Designing a minibinder against a DUF192 domain-containing protein

The target is a DUF192 domain-containing protein from Alcaligenaceae.

Target sequence: MKAPEPVRWRVARTPWQRLRGLLGRPPPAQGEAWWITPCRAVHTIGMSYAIDVVFLDAQGRVLRLVPAMPPWRMAWCPRAHSVAELAEGEARRLGWQPGTLVR

Starting binder: EDLIEVFKEIFEEAMEELNKSGLSAKEKAQKLMILFGRVVTLLLNEEVDSDDEDAFKSVIRRVAEEFAKIVEKMDDPEVKKYLQEFIKMMLNFQ

Co-folded model of the target and the binder:
């Protein structure tokens, strides 16, 4: 088994950042993840690009992955404790899948 | 719980502000769609205590149905058209 590739985590630091997410921002860079916590539901309404959305449990393990989530959608995972948002294709490139410990 | 009443008040206030604006019908619709997404995700993240998938779907359906009722009352047919297409998309989440 390979150790996970290191990721640069950017944390939504304010309640406003958690509510807004990536809206009005460029996609995350390669190797970068936008982390929203606590969070069990996200939307891409008003966005202009797809992203990889990854729901994590309290231990940082992938519960659900929504690769290439298009704009104007919603996704949720009631058991999640947090969400990672990455550029389209990054979760696959990093080898993330349900069960992977990533944080 | 009064999740729906909070949504109605927020949406109605936003509609009043948008009616005073010089924004296009598309821009008004997009701002209301963004507001819808923010309200739904806020409710799901903060107000639903269940880990049950059906509980989340029920909240989404209820909010969308109330949103649809508000949209039916709007005067601008172009704004209404954009919002009705959006509602159909949101309710087809299976």
């Amino acid at each position: 088994m390979k150790a996970p590739e290191p990721v640069r985590w950017r944390v939504a630091r304010t309640p406003w950042q958690r509510l807004r997410g990536l809206l009005g921002r460029p996609p995350p860079a390669q190797g970068e993840a936008w982390w929203i916590t606590p969070c069990r539901a996200v939307h891409t309404i008003g966005m202009s690009y797809a992203i990889d959305v990854v729901f994590l449990d309290a231990q940082g393990r992938v519960l659900r992955l929504v690769p290439a989530m298009p704009p104007w959608r919603m996704a949720w995972c009631p058991r999640a404790h947090s969400v990672a948002e990455l550029a389209e294709g990054e979760a696959r490139r990093l080898g993330w899948q349900p069960g992977t410990l990533v944080r | 719980e009064d999740l729906i009443e909070v949504f109605k008040e927020i949406f109605e206030e936003a509609m009043e502000e948008l009616n005073k604006s010089g924004l296009s019908a598309k821009e008004k619709a997009q701002k209301l769609m963004i507001l819808f997404g923010r309200v739904v995700t806020l409710l799901l993240n903060e107000e639903v205590d269940s880990d049950d998938e059906d509980a989340f779907k029920s909240v989404i359906r209820r909010v969308a149905e109330e949103f649809a009722k508000i949209v039916e009352k709007m005067d601008d047919p172009e704004v209404k058209k954009y919002l009705q297409e959006f509602i159909k998309m949101m309710l087809n989440f299976q």

Every structure and outcome described here is computed, and none is measured.

1. What happens when the starting binder receives L42Y/I60V/N92A? The set is predicted to be tolerated, with no real gain, so the start remains the incumbent, the best design so far. On helix 3, I60 lies against target W76, whereas the shorter valine meets target M74. Binder L44 picks up W76, perhaps compensating. Y42 only grazes target L19, which binder R38 leaves, and position 92 makes no lasting contact either way.

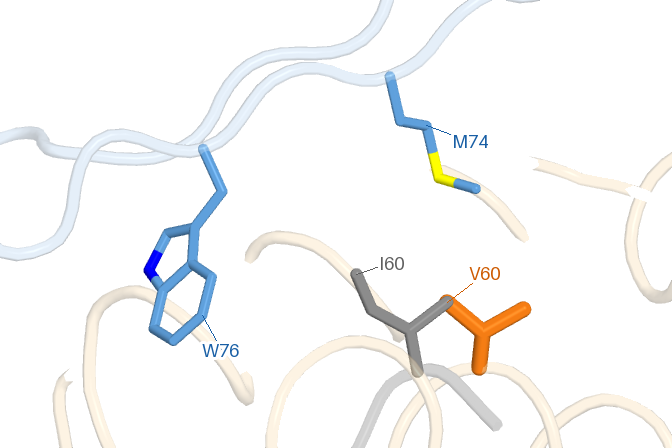
I60V near target M74 and W76, with the old side chain gray, the new one orange and target residues blue. Each close-up shows one of several predicted models, with close polar atoms joined by dashes; the text goes by what most predictions agree on, which may be fewer bonds.

2. How does I34S/V40T/D49N fare? It is predicted to be severely damaging, and the modelled binder has no reliable placement. In the incumbent, helix 2 sets I34 against target L23, I45 and G46, and V40 against target M74, while loop residue D49 just brushes target R40. Putting hydroxyl groups on those nonpolar surfaces is a plausible cause.

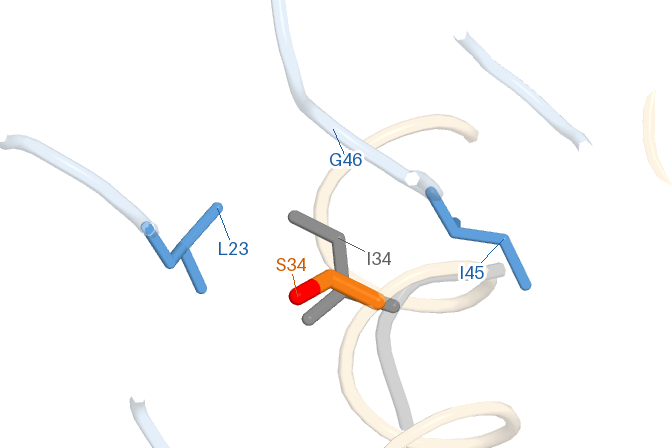
I34S beside target L23, I45 and G46.

3. What about two leucines on helix 2, M33L/G37L? The pair is predicted to be very damaging, with no trustworthy complex to inspect. Binder M33 normally rests on target W72, and G37 lightly touches target H43 and I45. Glycine lets a helix approach closely, so leucine may not fit at 37, although M33L could contribute too.

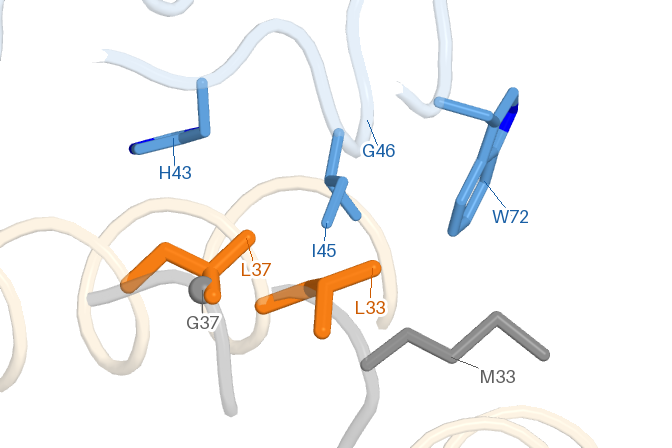
G37L and M33L with target H43, I45, G46 and W72.

4. Where does N45D/M90Y/F93S lead? It is predicted to be highly damaging, leaving the binding arrangement uncertain. In the incumbent, N45 on helix 2 hydrogen bonds to the backbone of target R40 and A41, while M90 and F93 cover target M74 and W76 respectively. Aspartate lacks asparagine's hydrogen-bond donor, which may matter here, but the other substitutions are equally open to suspicion.

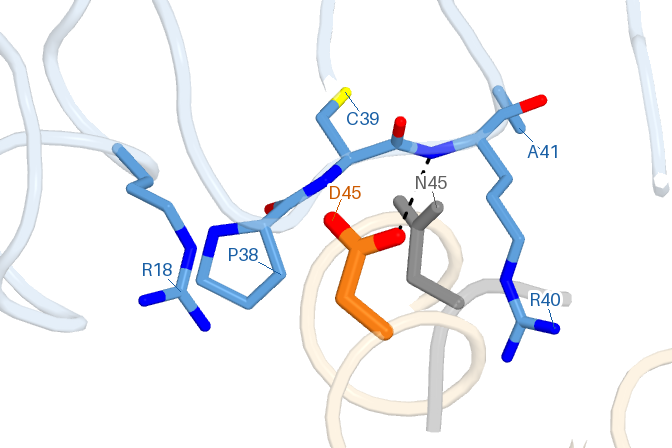
N45D with target C39, R40, A41 and nearby residues.

5. Does I34M/D49A/F56Y help or hurt? This design is predicted to be severely damaging, and no dependable complex emerges. It swaps branched I34, seated on target L23, I45 and G46, for a flexible chain, and adds a hydroxyl to F56, which meets target R40, W76 and P78 from helix 3. It also removes a charge near target R40. Disturbed packing is possible, but there are no new contacts to judge by.

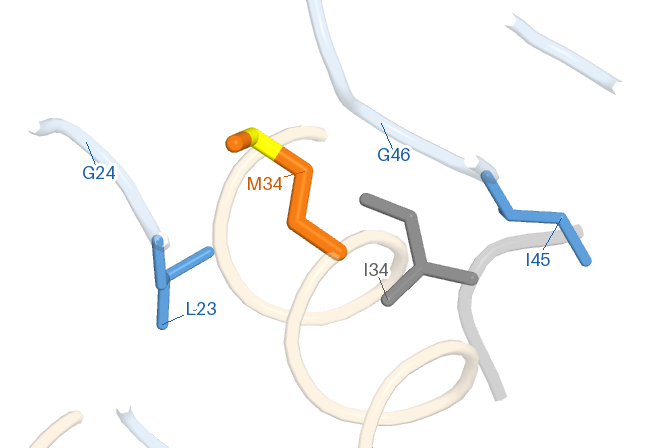
I34M among target L23, G24, I45 and G46.

6. What should we expect from E53D/F56I/M90Q? The combination is predicted to be very damaging, again without a credible placement. Binder E53 normally hydrogen bonds to target W76, F56 leans on the same residue, and M90 on helix 4 touches target M74. A shorter acid, a lost ring and a polar amide may together undermine the hold on this target strand.

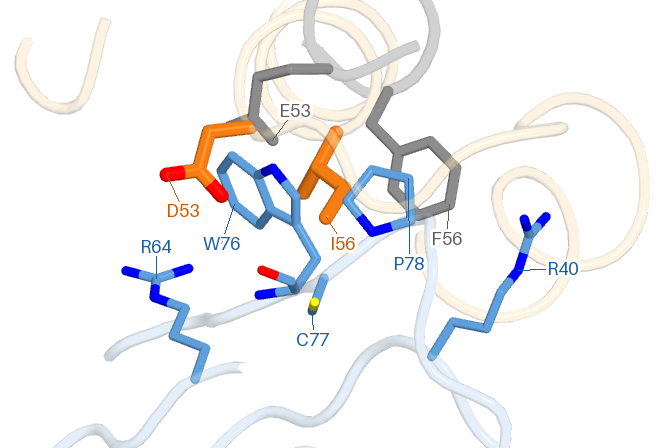
F56I and E53D, overlaid on the earlier design's pose, near target R40, W76 and P78.

7. And R38E/E65D/F93N? It is predicted to be advantageous and becomes the incumbent. On helix 2, R38 contacts target L19; glutamate keeps that contact and adds packing and a hydrogen bond with target H43. Removing a positive charge may also suit this arginine-rich target. N93 gives up target W76 and only skims target R73, but binder L44 and A55 take up W76, and M90 reaches target I45. Position 65 stays outside the interface. The new bond is an attractive explanation, though R38E is not tested alone.

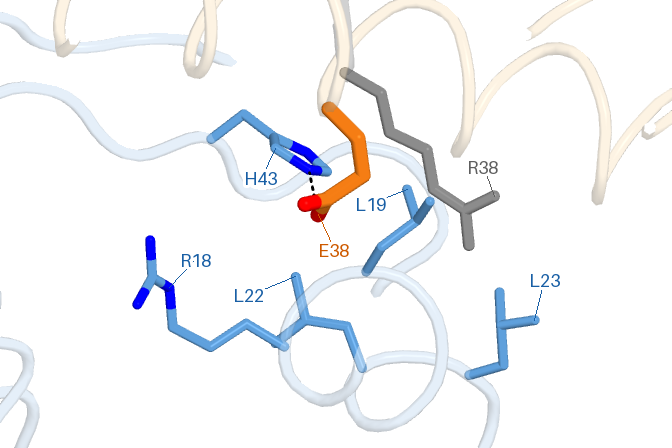
R38E with target R18, L19, L22, L23 and H43.

8. What does K31M/M33Y/D52L do to the new incumbent? It is predicted to be damaging, although each new side chain gains contact. M31 settles on target L23, Y33 adds target I45 to W72, and loop residue L52 covers target W76 and P78. Meanwhile binder F86 loses target I45 and W72, and I60 loses target M74. The tyrosine may simply displace F86 from a surface it already serves well.

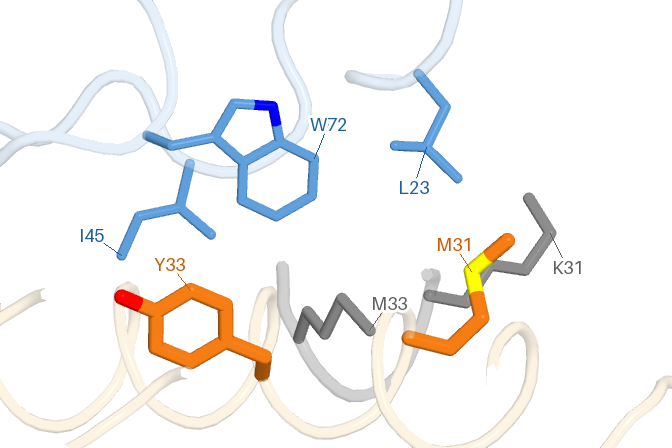
M33Y and K31M beside target L23, I45 and W72.

9. How does helix 2 respond to T41H/N45Q? The pair is predicted to be highly damaging. Compact T41 fits against target A41, V42 and H43; histidine hydrogen bonds to the A41 backbone but abandons the other two. Q45 keeps the bond to the backbone of target R40 and loses that to A41. Binder A55 and I60 also part from target W76 and M74, suggesting that longer side chains here disturb the seating.

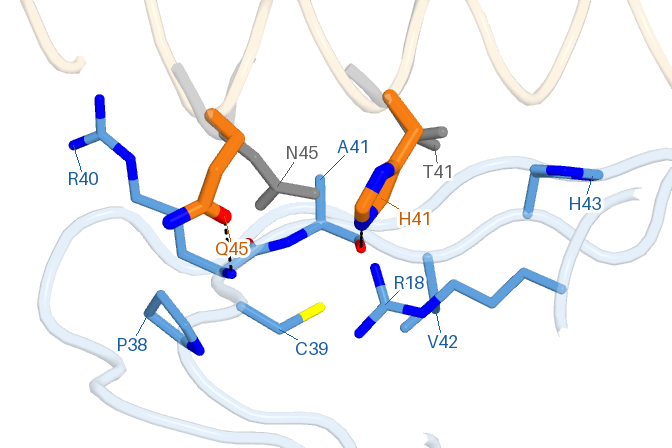
T41H and N45Q along the target stretch from P38 to H43.

10. What follows from I34N/L35W/D52L? These substitutions are predicted to be severely damaging. Position 34 shifts from target G46 to L23, and W35 loses the leucine's contact with target L19. L52 again covers target W76 and P78, but binder E38 and N45 lose their hydrogen bonds to target H43 and A41, and T41 leaves target V42. Extra loop contact apparently cannot offset a loosened helix 2.

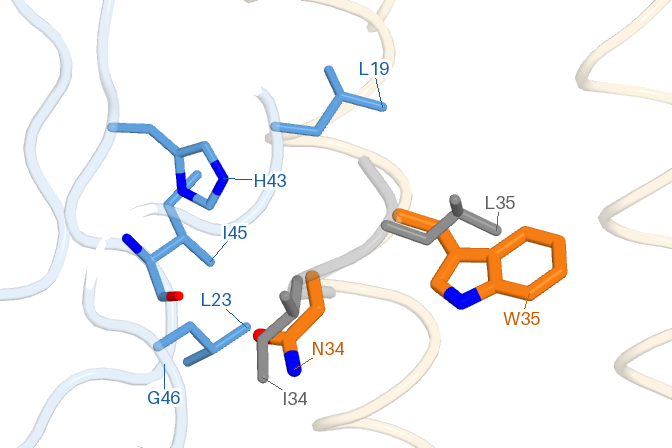
I34N and L35W with target L19, L23, H43, I45 and G46.

11. Does Y82L/N93E make a difference? It is predicted to be advantageous, and both substitutions are carried forward. Position 82 on helix 4 has no lasting target contact before or after, and position 93 still only skims target R73, though now with a complementary charge. Elsewhere, binder D49 gains a salt bridge to target R40 and M90 leaves target M74. These contacts do not clearly explain the gain.

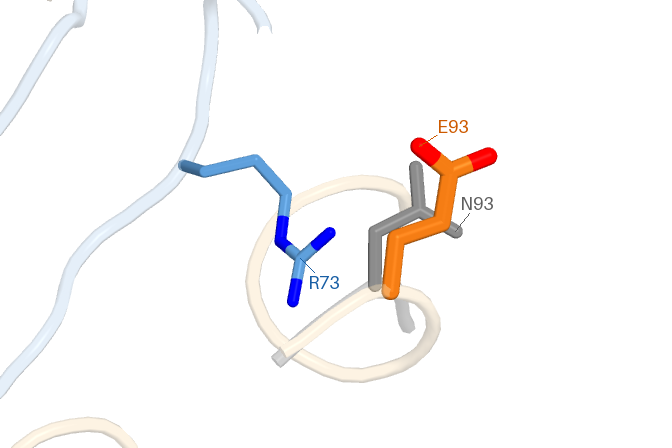
N93E near target R73.

12. What comes of L44I/D49M/A55S? The set is predicted to be damaging. Binder L44 and A55 both rest on target W76, and neither replacement does, although I44 keeps target A41 and bonds through its backbone to target R40. M49 reaches W76 at the price of the R40 salt bridge, and binder Q94 lets go of target M74. Poorer packing along the strand bearing M74 and W76 may be responsible.

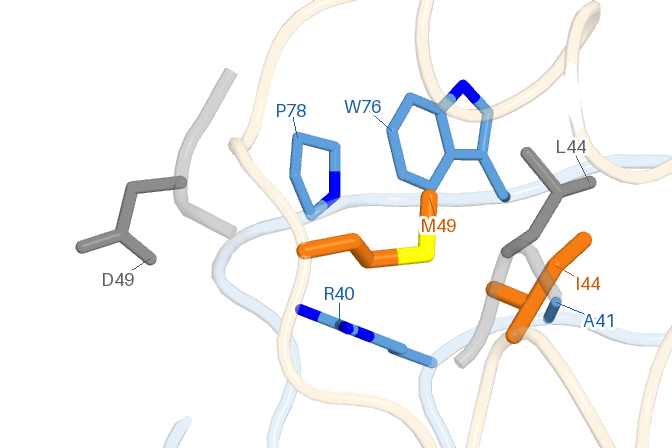
L44I and D49M with target R40, A41, W76 and P78.

13. How about E38H/D49E/M89L? This design is predicted to be advantageous and takes over as incumbent. Before the change, E38 forms a salt bridge with target R20. Histidine gives that up, retains packing on target L19 and R20, and hydrogen bonds to target H43. E49 loses the bridge to target R40, while L89 rests on target W72 as methionine does. Neither bridge seems essential, and a ring that both packs and bonds may suit position 38, though the credit cannot be separated.

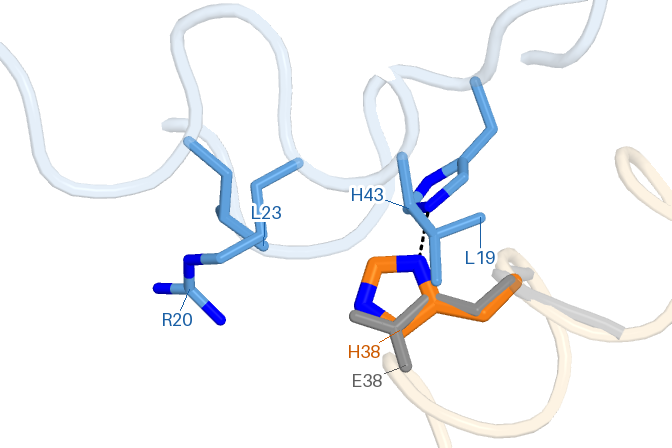
E38H among target L19, R20, L23 and H43.

14. What if the incumbent receives H38E/E46N/M90Q? The change is predicted to be very damaging. E38 still bonds to target H43 but leaves L19 and R20, and N46 loses a faint contact with target R40. Where M90 presses on target I45 and W72, glutamine merely grazes them. Binder N45 also loses its backbone's bond to R40. Since earlier incumbents carry E38, suspicion falls more on the loss of nonpolar packing at 90.

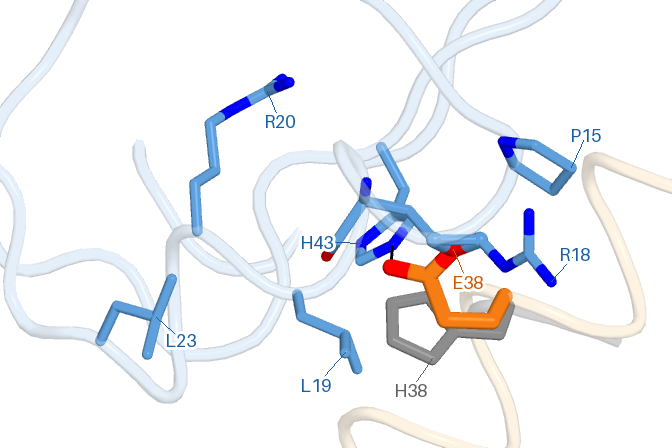
H38E with target L19, R20, L23, H43 and nearby residues.

15. Which way does K57S/Q84L/L89D go? It is predicted to be damaging. Positions 57 and 84 make no sustained target contact in either form, but L89 on helix 4 lies against target W72 and aspartate does not. A small charged group is probably a poor partner for that ring. Despite some gains elsewhere, binder I34, L42 and L44 also lose target L23, L19 and W76 respectively.

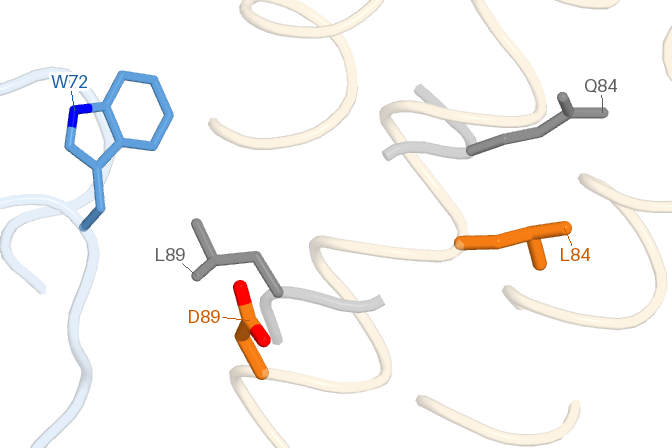
L89D and Q84L with target W72.

16. What is the effect of Q30R/D51A? The pair is predicted to be tolerated, and the incumbent stays. On helix 2, R30 turns a glancing contact with target G46 into packing and a hydrogen bond to its backbone. In the loop, A51 forfeits the salt bridge to target R79 and just brushes P78. The gain and loss may cancel, or both may be minor.

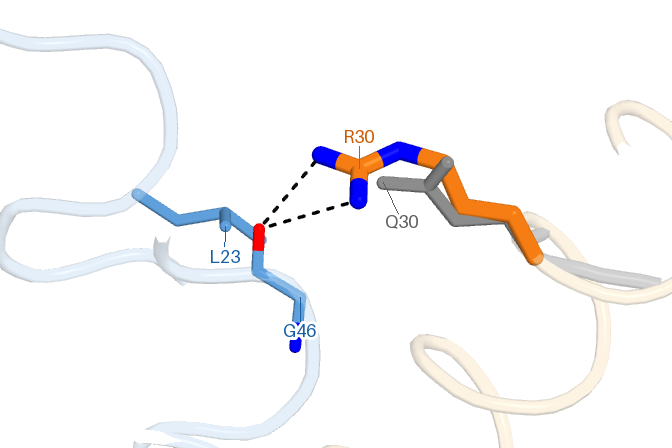
Q30R beside target L23 and G46.

17. How does I34L/F86L compare? It is predicted to be damaging, even though both positions stay hydrophobic. L34 keeps target L23 and I45 but loses G46, and L86 on helix 4 keeps target W72 but loses I45. Binder M33 picks up I45, yet H38, L42 and L44 each shed packing. Side-chain shape and reach appear to matter on this patch, beyond nonpolar character alone.

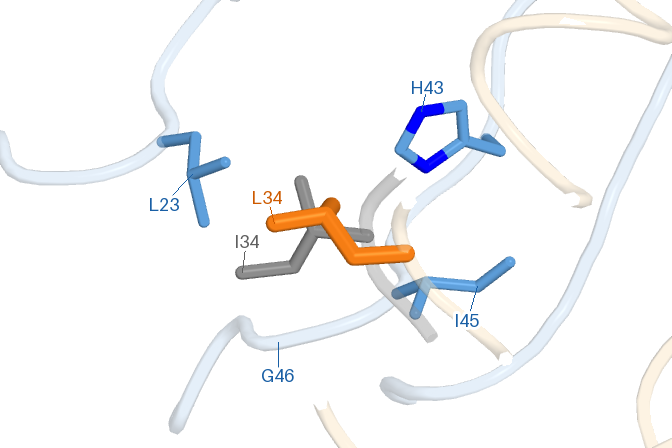
I34L with target L23, H43, I45 and G46.

18. What does L42E/Q94V bring? It is predicted to be severely damaging. L42 rests on target L19, which the charged glutamate scarcely touches. Terminal Q94 hydrogen bonds to the backbone of target W72 and M74 and lies against R73 and M74; valine's side chain cannot make such bonds and loses contact. Binder M90 also leaves target I45. Either substitution could account for the decline.

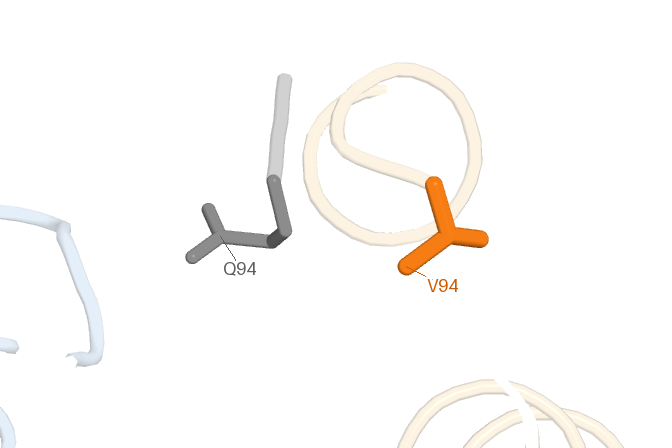
Q94V, with the old binder overlaid on the new pose and no target residue near enough to draw.

The best design overall is design 13, which carries R38H/D49E/E65D/Y82L/M89L/F93E relative to the start. It is predicted to be far better than the starting binder, and its interface is modelled with confidence.

Final sequence: EDLIEVFKEIFEEAMEELNKSGLSAKEKAQKLMILFGHVVTLLLNEEVESDDEDAFKSVIRRVADEFAKIVEKMDDPEVKKLLQEFIKLMLNEQ

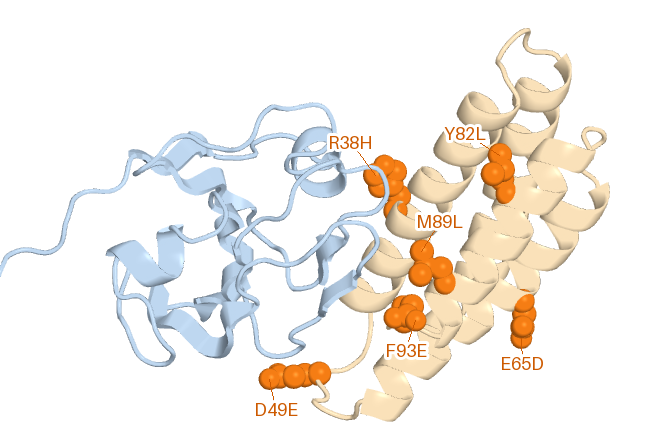
The whole final complex, with the target pale blue, the binder pale orange and side chains that differ from the start as orange spheres.

What, then, does this target want? The predictions favor a closely fitted helix 2, with I34 on target L23, I45 and G46, V40 on target M74, L42 on target L19, and L44 on target A41 and W76. They favor small residues at 37 and 41, histidine at 38 to bond with target H43, and amides at 45 and 94 to bond with the target backbone at R40 and at W72 and M74. Around these, hydrophobic M33, F86, L89 and M90 gather on target W72, while A55, F56 and I60 cover the target strand carrying M74 and W76.

The predictions disfavor polar replacements at binder positions 34, 42, 89 and 90, added bulk at 37, 41 and 45, and even conservative exchanges of I34. Individual salt bridges look dispensable, and new contacts seem to offer little when established ones are lost. Because every design changes several residues at once, each of these preferences remains an inference.